Mutating a minibinder against a sigma factor 70 region 4 protein

The target is an RNA polymerase sigma factor 70 region 4 type 2 domain-containing protein.

Target sequence: MSANQIDYDNLSPEELWKKLCQGNKKALAALFDDYFDALYSYGYRLTPNTDLVRDSIQEVFYNLWKYRKNIDQPDSVEAYLFISLRRQLFQKKKKMKRREDVNKKYFSEEFDALLNYQVWQHALDLQEEENEDLKEAVTELTPRQREVIYLKYFEGLSTKELADILQIRAQSIYNLVHDALENLRIFLDE

Starting binder sequence: SKRRIFRKFFRKVRSKAESGVKVDEEDVEEILKELGFDSKEEFLEEAKKVYSEDELKIIFFLERILGGVAKVMKKLAKALKKLYKKEKKKR

Backbone model:
């Protein structure tokens, strides 16, 4: 038994993807286990709705299994998963907006939701520490700057992966990171 | 890649905090040992090889804001600052 068991914990995301496309449910489960926390963290920060985010992640993996024979190997499995989640959340939010007569303002804020300083400010308010310097620092970033540094440094994604997720050029990401660092320099140099 | 282990550390610390358990320095030491680091100083020295000083400052800034573990991350950032000061003195 143990001699014939594949150690899925040691397979790369690309190796897991190949096995998934061959119909291996254990590879699907391993991808889910490896990426659920990162996907949830990102999704919740795009829209702070636990049920919506969990449902969207489940749909990403359900669709991955359902269409496994027709999905090509992506350049980055991680970027593919983040793109898929972003798309699911956008579509579900649009459907909810139509159903509940939510105005364009909420839809616009969804595109910038992770990037809205109020989401970051709320995270700070939940902490016991005094944080007025951090609250001020957050206001120095644009919504796009906040999303880029979040994905790059909080989730640890590469510039290439960010370019794919956000559908912008790599040079734009370098510029956004540079501008974010300059805007934060006073607060970071303490 | 080389940044993967540091990403894994931050995710493990955040995940423990999200379970409703207060994360302290002992929890951090346990996670570091699970990942193969003997101490937080070793961890930080390895991080300096992969990230610039500015990048590490922004990483800890983000973890203090979004990670739910502000005290622990503040202490790690302080330890990192101490390592940079020690390096400057040896010159």
């Amino acid at each position: 038994m143990s001699a014939n068991q594949i150690d899925y914990d040691n397979l790369s995301p690309e190796e897991l993807w190949k096995k998934l496309c061959q119909g291996n449910k254990k590879a699907l489960a391993a991808l889910f286990d490896d990426y659920f926390d990162a996907l949830y963290s990102y999704g919740y920060r795009l829209t702070p709705n636990t049920d919506l985010v969990r449902d969207s992640i489940q749909e990403v993996f359900y669709n991955l299994w359902k269409y496994r024979k027709n999905i090509d190997q992506p350049d980055s499995v991680e970027a593919y998963l983040f793109i898929s989640l972003r798309r699911q959340l956008f579509q579900k939010k649009k459907k909810m907006k139509r159903r509940e007569d939510v105005n364009k303002k909420y839809f616009s804020e969804e595109f910038d939701a992770l990037l809205n300083y109020q989401v970051w400010q709320h995270a700070l308010d939940l902490q016991e520490e005094e944080n007025e310097d951090l609250k001020e620092a957050v206001t120095e970033l644009t919504p796009r700057q906040r999303e880029v540094i979040y994905l790059k440094y909080f989730e640890g994604l590469s510039t290439k992966e960010l370019a794919d997720i956000l559908q912008i050029r790599a040079q734009s990401i370098y510029n956004l990171v540079h501008d974010a660092l300059e805007n934060l320099r006073i607060f970071l140099d303490e | 890649s080389k940044r993967r282990i540091f990403r894994k550390f931050f995710r493990k610390v955040r995940s423990k905090a999200e379970s409703g358990v207060k994360v302290d320095e002992e929890d951090v030491e346990e996670i570091l040992k699970e990942l193969g680091f003997d101490s937080k100083e070793e961890f930080l020295e390895e991080a300096k090889k992969v990230y610039s000083e500015d990048e590490l400052k922004i990483i800890f800034f983000l973890e203090r804001i979004l990670g739910g573990v502000a005290k622990v991350m503040k202490k790690l950032a302080k330890a990192l600052k101490k390592l940079y000061k020690k390096e400057k003195k040896k010159r």

Every structure here is modelled, and every statement about binding comes from a computed assessment of the interface, not from an experiment.

What happens on changing the binder's isoleucine 65 to serine? Ile65, in helix 4, rests against the target's Trp120, Leu124 and Leu134, and its backbone hydrogen-bonds to Gln127. The mutant is predicted to bind far worse than the parent sequence. No reliable bound arrangement emerges, probably because a small, polar serine cannot cover this hydrophobic patch.

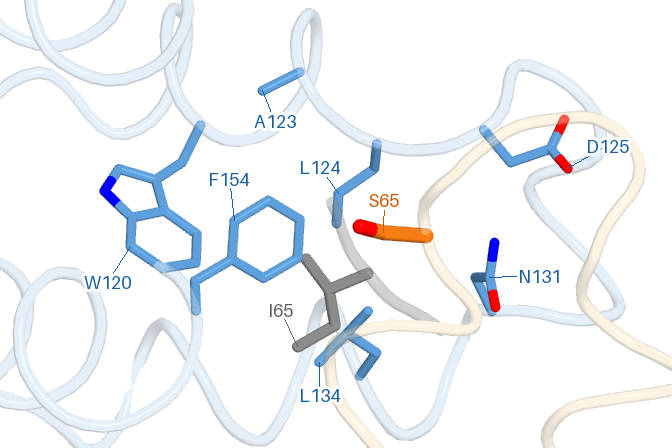
Isoleucine 65 to serine near Trp120, Leu124 and Leu134, with the old side chain gray, the new one orange and target residues blue. Dashes in these pictures mark polar contacts in a single prediction; the description keeps to bonds found in a majority of the models.

Next door, what comes of mutating leucine 66 to glycine? Leu66 contacts the target's Trp120, Tyr150 and Phe154, with a backbone hydrogen bond to Arg45. This mutant is expected to be a much weaker binder, and its position on the target is uncertain. Glycine offers the aromatic rings no side chain and may also loosen the helix.

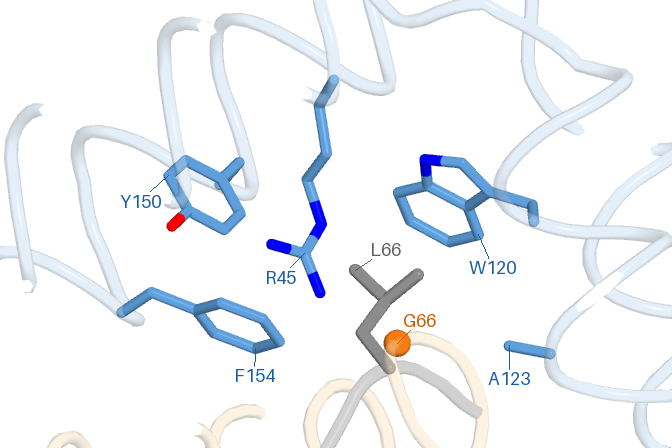
Leucine 66 to glycine, with the target's Arg45, Trp120, Tyr150 and Phe154.

How does the binder fare with both glutamate 63 to isoleucine and lysine 81 to histidine? Glu63, in helix 4, lies against the target's Phe154, while Lys81, in helix 5, hydrogen-bonds to the backbone of Glu190. The double mutant is far inferior by the score. Without a dependable model of the complex or either mutation tested alone, the loss cannot be assigned to one position.

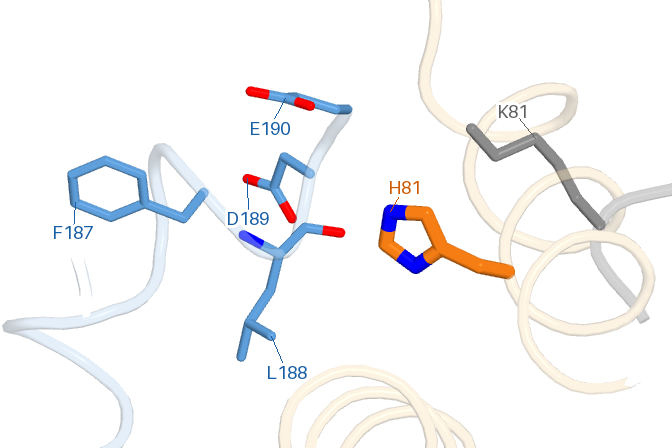
Lysine 81 to histidine, overlaid on the parent's pose near the target's Asp189 and Glu190.

What is the effect of glutamate 55 to phenylalanine? Glu55, in helix 4, both touches and hydrogen-bonds to the target's Tyr153. Predicted binding is much worse, and the mutant has no well-defined placement. Phenylalanine cannot accept the hydrogen bond, and its rigid ring may fit poorly beside the tyrosine.

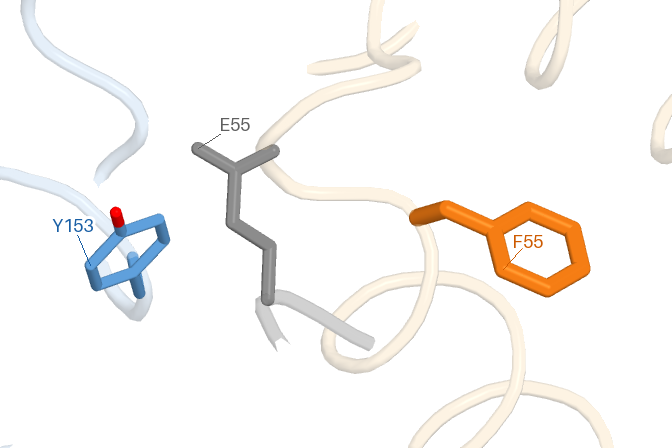
Glutamate 55 to phenylalanine, overlaid on the parent's pose beside the target's Tyr153.

Moving to helix 1, what does glutamate 18 to arginine do? Glu18 only grazes the target's Ser41. The mutant is predicted to bind better and becomes the parent sequence. Arg18 brushes Asp37 and Ser41, so replacing a negative charge with a positive one near that aspartate may help. The contacts explain little, however: elsewhere, the binder's Asp54 loses a salt bridge to the target's Arg185, and Glu55 loses its hydrogen bond to Tyr153.

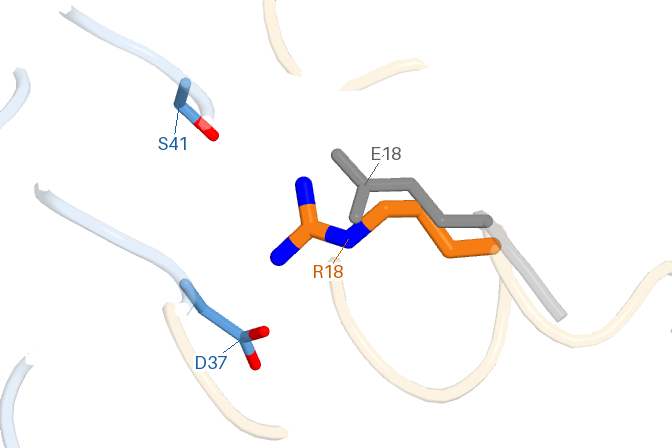
Glutamate 18 to arginine, with the target's Asp37 and Ser41.

With Arg18 in place, what follows from isoleucine 65 to arginine? Ile65 still sits against the target's Trp120, Leu124 and Leu134. The mutant is expected to be a far weaker binder, with no convincing docked structure. Arginine has ample length but brings a charge to a greasy surface. Taken with the serine result, this suggests that the position needs hydrophobic bulk.

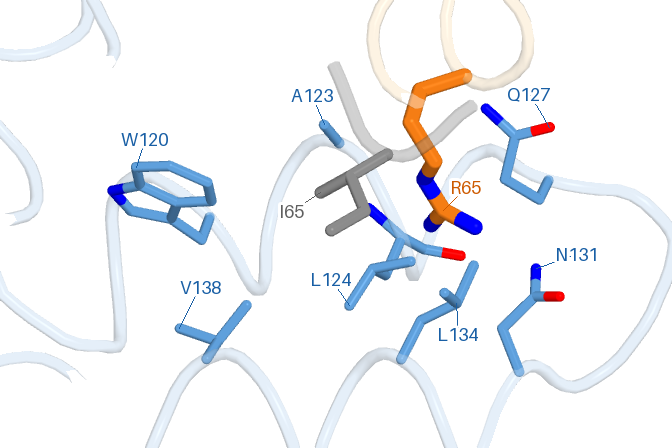
Isoleucine 65 to arginine, overlaid on the parent's pose near the target's Trp120, Leu124 and Leu134.

What about aspartate 54 to leucine? In the current parent sequence, this helix 4 aspartate leans on the target's Leu181. The mutant is superior by the score, so Leu54 is carried forward. It contacts both Leu181 and Arg185, and a nonpolar side chain plausibly suits the leucine and the arginine's hydrocarbon stem.

The binder also shifts, which may contribute. Its Arg4 and Arg11 gain salt bridges to the target's Glu14 and Glu155, respectively, although its Arg3 approaches the like-charged Lys152 and its Phe61 leaves Ala137, Leu184 and Leu188.

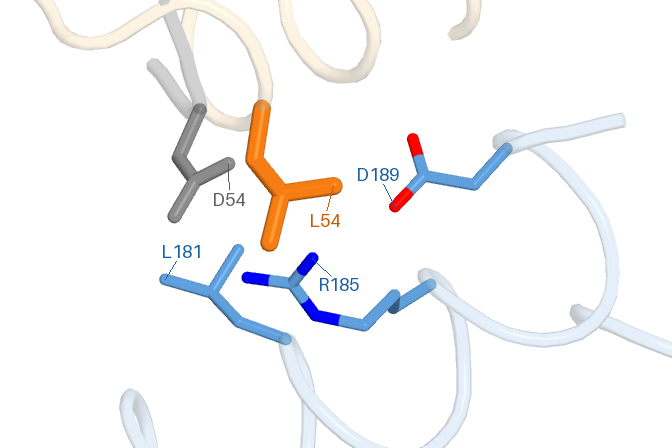
Aspartate 54 to leucine, with the target's Leu181 and Arg185.

One helical turn along, how does isoleucine 58 to serine turn out? Ile58 nestles against the target's Tyr153 and Leu184. The mutant is predicted to bind much worse. Ser58 makes only glancing contact with Leu181, Leu184 and Leu188, and the binder's Phe61 trades Val138 for Ala137 and Leu188. Serine seems too small and polar to fill this hydrophobic site.

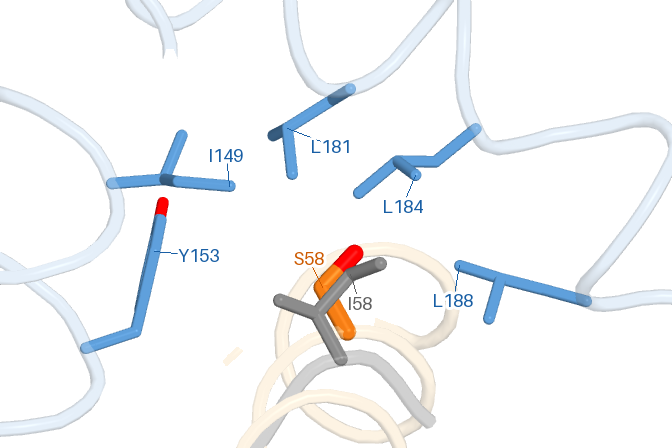
Isoleucine 58 to serine, with the target's Tyr153, Leu181, Leu184 and Leu188.

What results from arginine 4 to aspartate? Arg4, near the start of helix 1, forms a salt bridge with the target's Glu14. Predicted binding is about the same, and the parent sequence is retained. Asp4 has no lasting contact with the target, and the binder's Lys57 also loses its salt bridge to Asp189. These charge pairs apparently add little, perhaps because water competes for them.

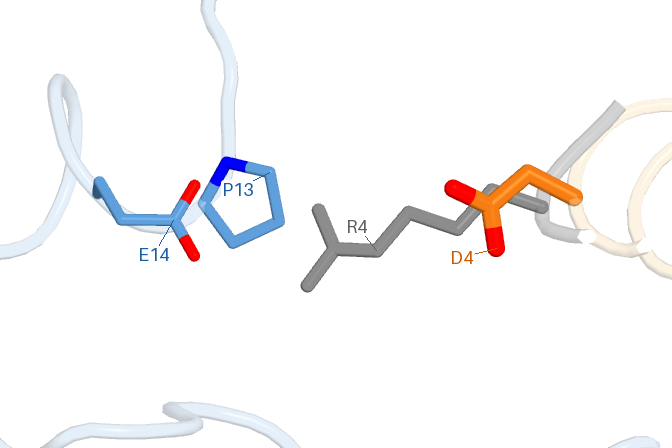
Arginine 4 to aspartate, with the target's Pro13 and Glu14.

What happens when arginine 7 to lysine is combined with glutamate 63 to asparagine? Arg7, in helix 1, lies against the target's Glu155 and Gly156 and hydrogen-bonds to the Glu155 backbone, while Glu63 touches Phe154. This mutant is expected to be a stronger binder and takes over as the parent sequence.

Lys7 stays against Glu155 and Gly156 but exchanges the backbone hydrogen bond for a salt bridge to Glu78. Asn63 remains on Phe154, and the binder's Ser15 gains a hydrogen bond to the target's Asp37. The new polar contacts could help, as could removing a negative charge beside an aromatic ring, but the two mutations' contributions cannot be separated.

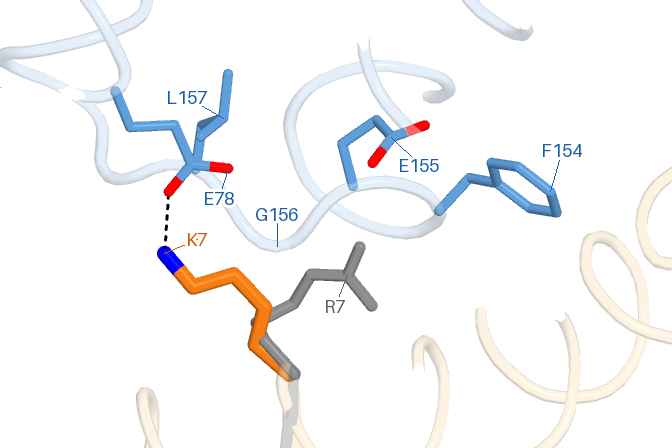
Arginine 7 to lysine, with the target's Glu78, Glu155 and Gly156.

Further along helix 1, what is the result of arginine 14 to leucine? Arg14 rests on the target's Phe154, hydrogen-bonds to its backbone and forms a salt bridge with Glu155. The mutant is inferior by the score. Leu14 keeps the contact with Phe154 but can make neither polar interaction, which likely accounts for the decline. Nearby, the binder's Ser15 loses its bond to Asp37, while Lys7 gives up packing against Glu155 and bonds to the Gly156 backbone.

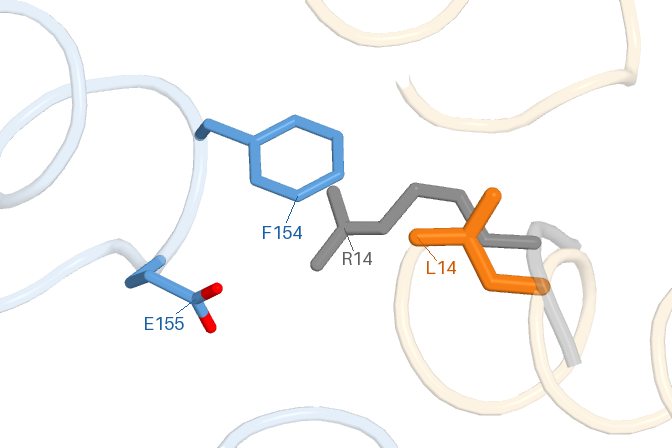
Arginine 14 to leucine, with the target's Phe154 and Glu155.

How does glutamate 53 to aspartate compare? Glu53, in helix 4, has no persistent contact with the target. The mutant is essentially level by the score and is not adopted. Asp53 finds no steady partner either, so shortening the side chain while keeping its charge probably leaves the interface undisturbed.

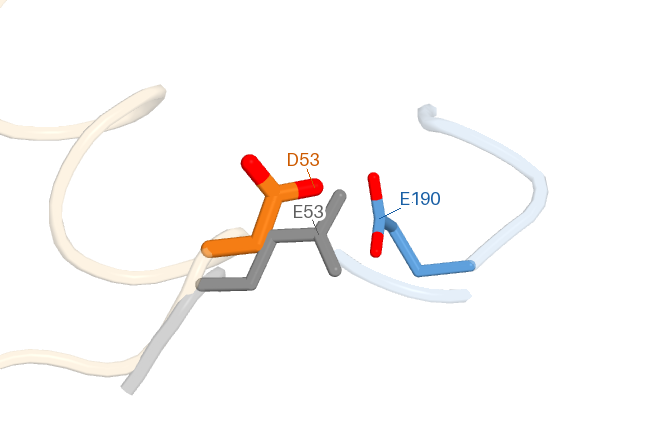
Glutamate 53 to aspartate, with the target's Glu190.

What does glutamate 55 to phenylalanine do in the present background, which carries Lys7, Arg18, Leu54 and Asn63? Here Glu55 again touches and hydrogen-bonds to the target's Tyr153. As before, the mutant is predicted to bind far worse and cannot be placed reliably. The hydrogen bond may not be the whole explanation, since the Arg18 mutant improved while losing it. The ring's bulk or the loss of the negative charge may matter too.

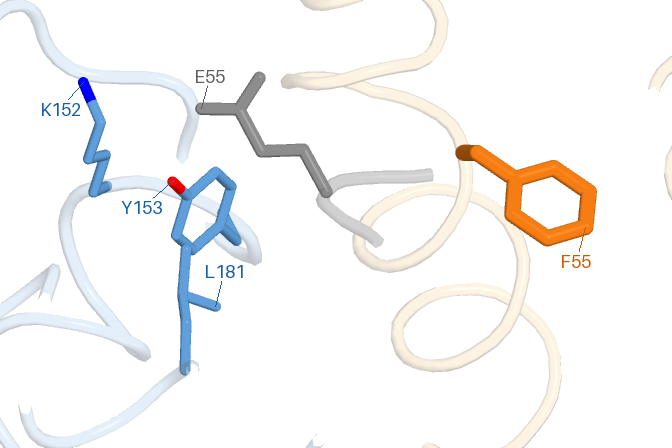
Glutamate 55 to phenylalanine, overlaid on the parent's pose near the target's Lys152, Tyr153 and Leu181.

What changes with arginine 64 to glutamine? Arg64, in helix 4, makes a salt bridge to Glu129 in a target loop. The mutant is expected to bind about as well, and the parent sequence stands. Gln64 hydrogen-bonds to the target's Asn131 instead, so one polar contact appears able to substitute for another here.

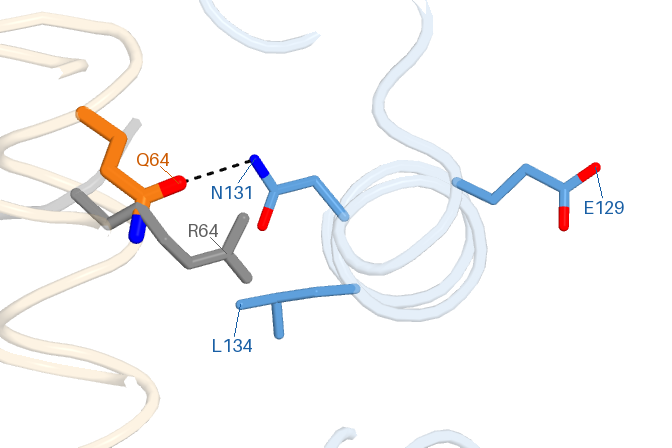
Arginine 64 to glutamine, with the target's Glu129 and Asn131.

Where does leucine 66 to lysine lead? Leu66 is now set against the target's Arg45, Trp120, Tyr150 and Phe154, and its backbone still bonds to Arg45. The mutant is expected to be a weaker binder. Lys66 just skims Phe154, and the binder moves: its Phe61 swaps the target's Leu124 and Val138 for Asp133 and Ala137, Arg64 bonds to the Glu130 backbone, and Ser15 lets go of Asp37. A positive charge probably sits poorly among aromatic rings next to Arg45. Like glycine, lysine seems unable to reproduce leucine's hydrophobic fit.

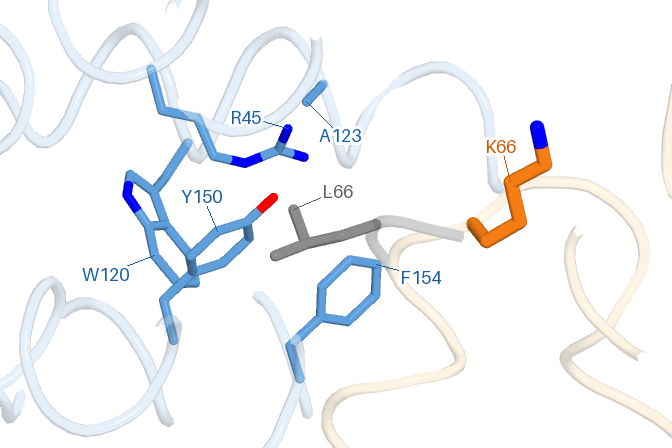
Leucine 66 to lysine, with the target's Arg45, Trp120, Tyr150 and Phe154.

How does the binder respond to isoleucine 58 to arginine? In this parent sequence, Ile58 is surrounded by the target's Tyr153, Leu181, Leu184 and Leu188. The mutant is far inferior by the score, and no trustworthy complex is obtained. Arginine would likely crowd the site and bury a charge among leucines.

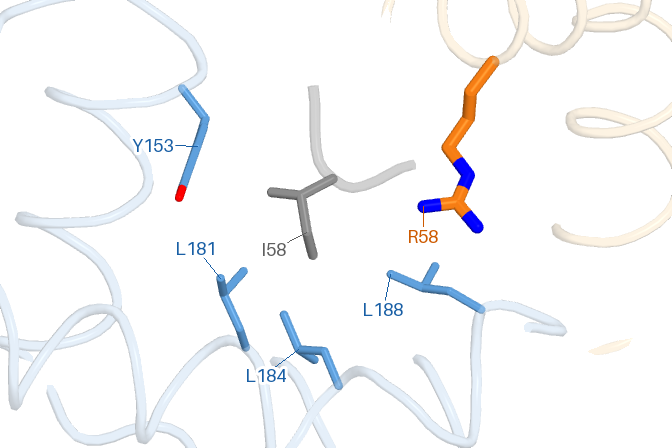
Isoleucine 58 to arginine, overlaid on the parent's pose among the target's Tyr153, Leu181, Leu184 and Leu188.

What comes of pairing arginine 14 to tryptophan with isoleucine 58 to phenylalanine? Arg14 engages the target's Phe154 and Glu155, while Ile58 occupies the site between Tyr153 and the leucines. The mutant is predicted to bind much worse, and its binding mode is unresolved. Tryptophan cannot keep the salt bridge, and phenylalanine may be the wrong shape for the site, but either mutation or both could be responsible.

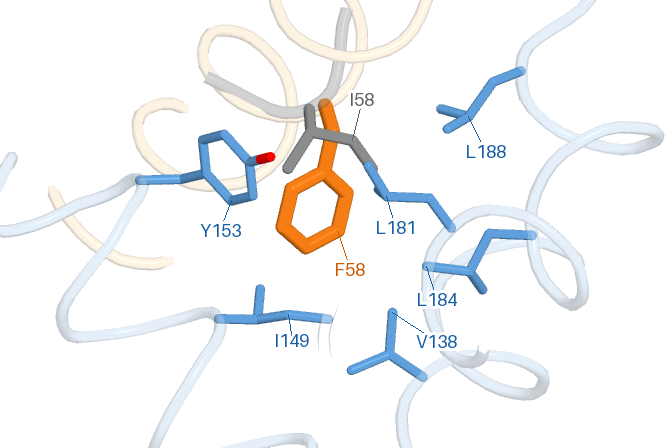
Isoleucine 58 to phenylalanine, with the target's Tyr153, Leu181, Leu184 and Leu188.

What is the outcome of leucine 54 to valine? Leu54 lies against the target's Leu181 and Arg185. The mutant is roughly equivalent by the score, so leucine stays. Val54 reaches the same residues, which suggests, alongside the earlier gain over aspartate, that nonpolar character matters more here than exact length.

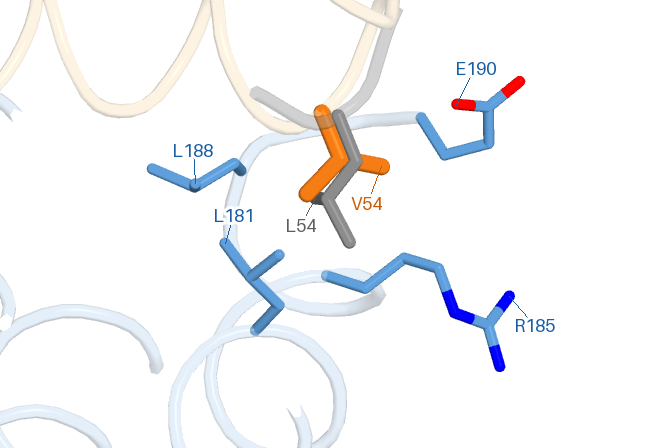
Leucine 54 to valine, with the target's Leu181 and Arg185.

The best design overall carries arginine 7 to lysine, glutamate 18 to arginine, aspartate 54 to leucine and glutamate 63 to asparagine. It is predicted to bind far better than the starting sequence, and its interface is modelled with confidence.

Final binder sequence: SKRRIFKKFFRKVRSKARSGVKVDEEDVEEILKELGFDSKEEFLEEAKKVYSELELKIIFFLNRILGGVAKVMKKLAKALKKLYKKEKKKR

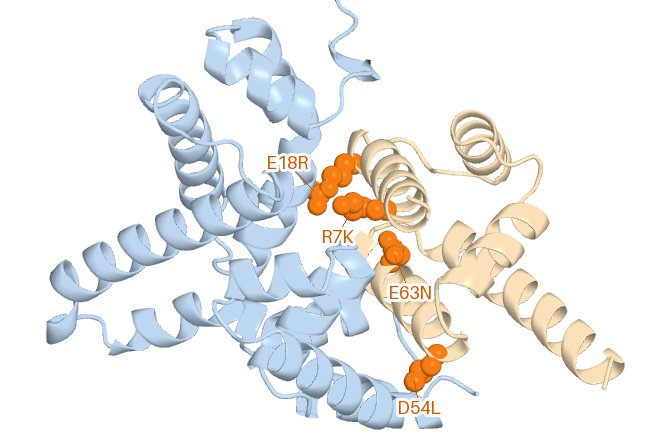
The final complex, with the target pale blue, the binder pale orange and the side chains that differ from the start as orange spheres.

Above all, the predictions favor a hydrophobic face on the binder's helix 4. Ile58 fits among the target's Tyr153, Leu181, Leu184 and Leu188, Ile65 covers Trp120 and Leu124, and Leu66 meets Trp120, Tyr150 and Phe154. Position 54 does well with leucine or valine. The binder's Ile59, Phe61 and Leu62 complete this face in the model, though their importance is untested. Alongside them, glutamate is preferred to phenylalanine at 55, next to the target's Tyr153.

On helix 1, the predictions favor positive side chains facing the target's acidic residues: Arg14 at Glu155, Arg18 at Asp37, and Lys7 at Glu78, the last supported only in combination with Asn63. Binder positions 4, 53 and 64 tolerate the polar replacements tried. The changes to avoid are shrinking or charging the side chains at 58, 65 and 66, placing phenylalanine at 55, and giving up the polar contacts of Arg14.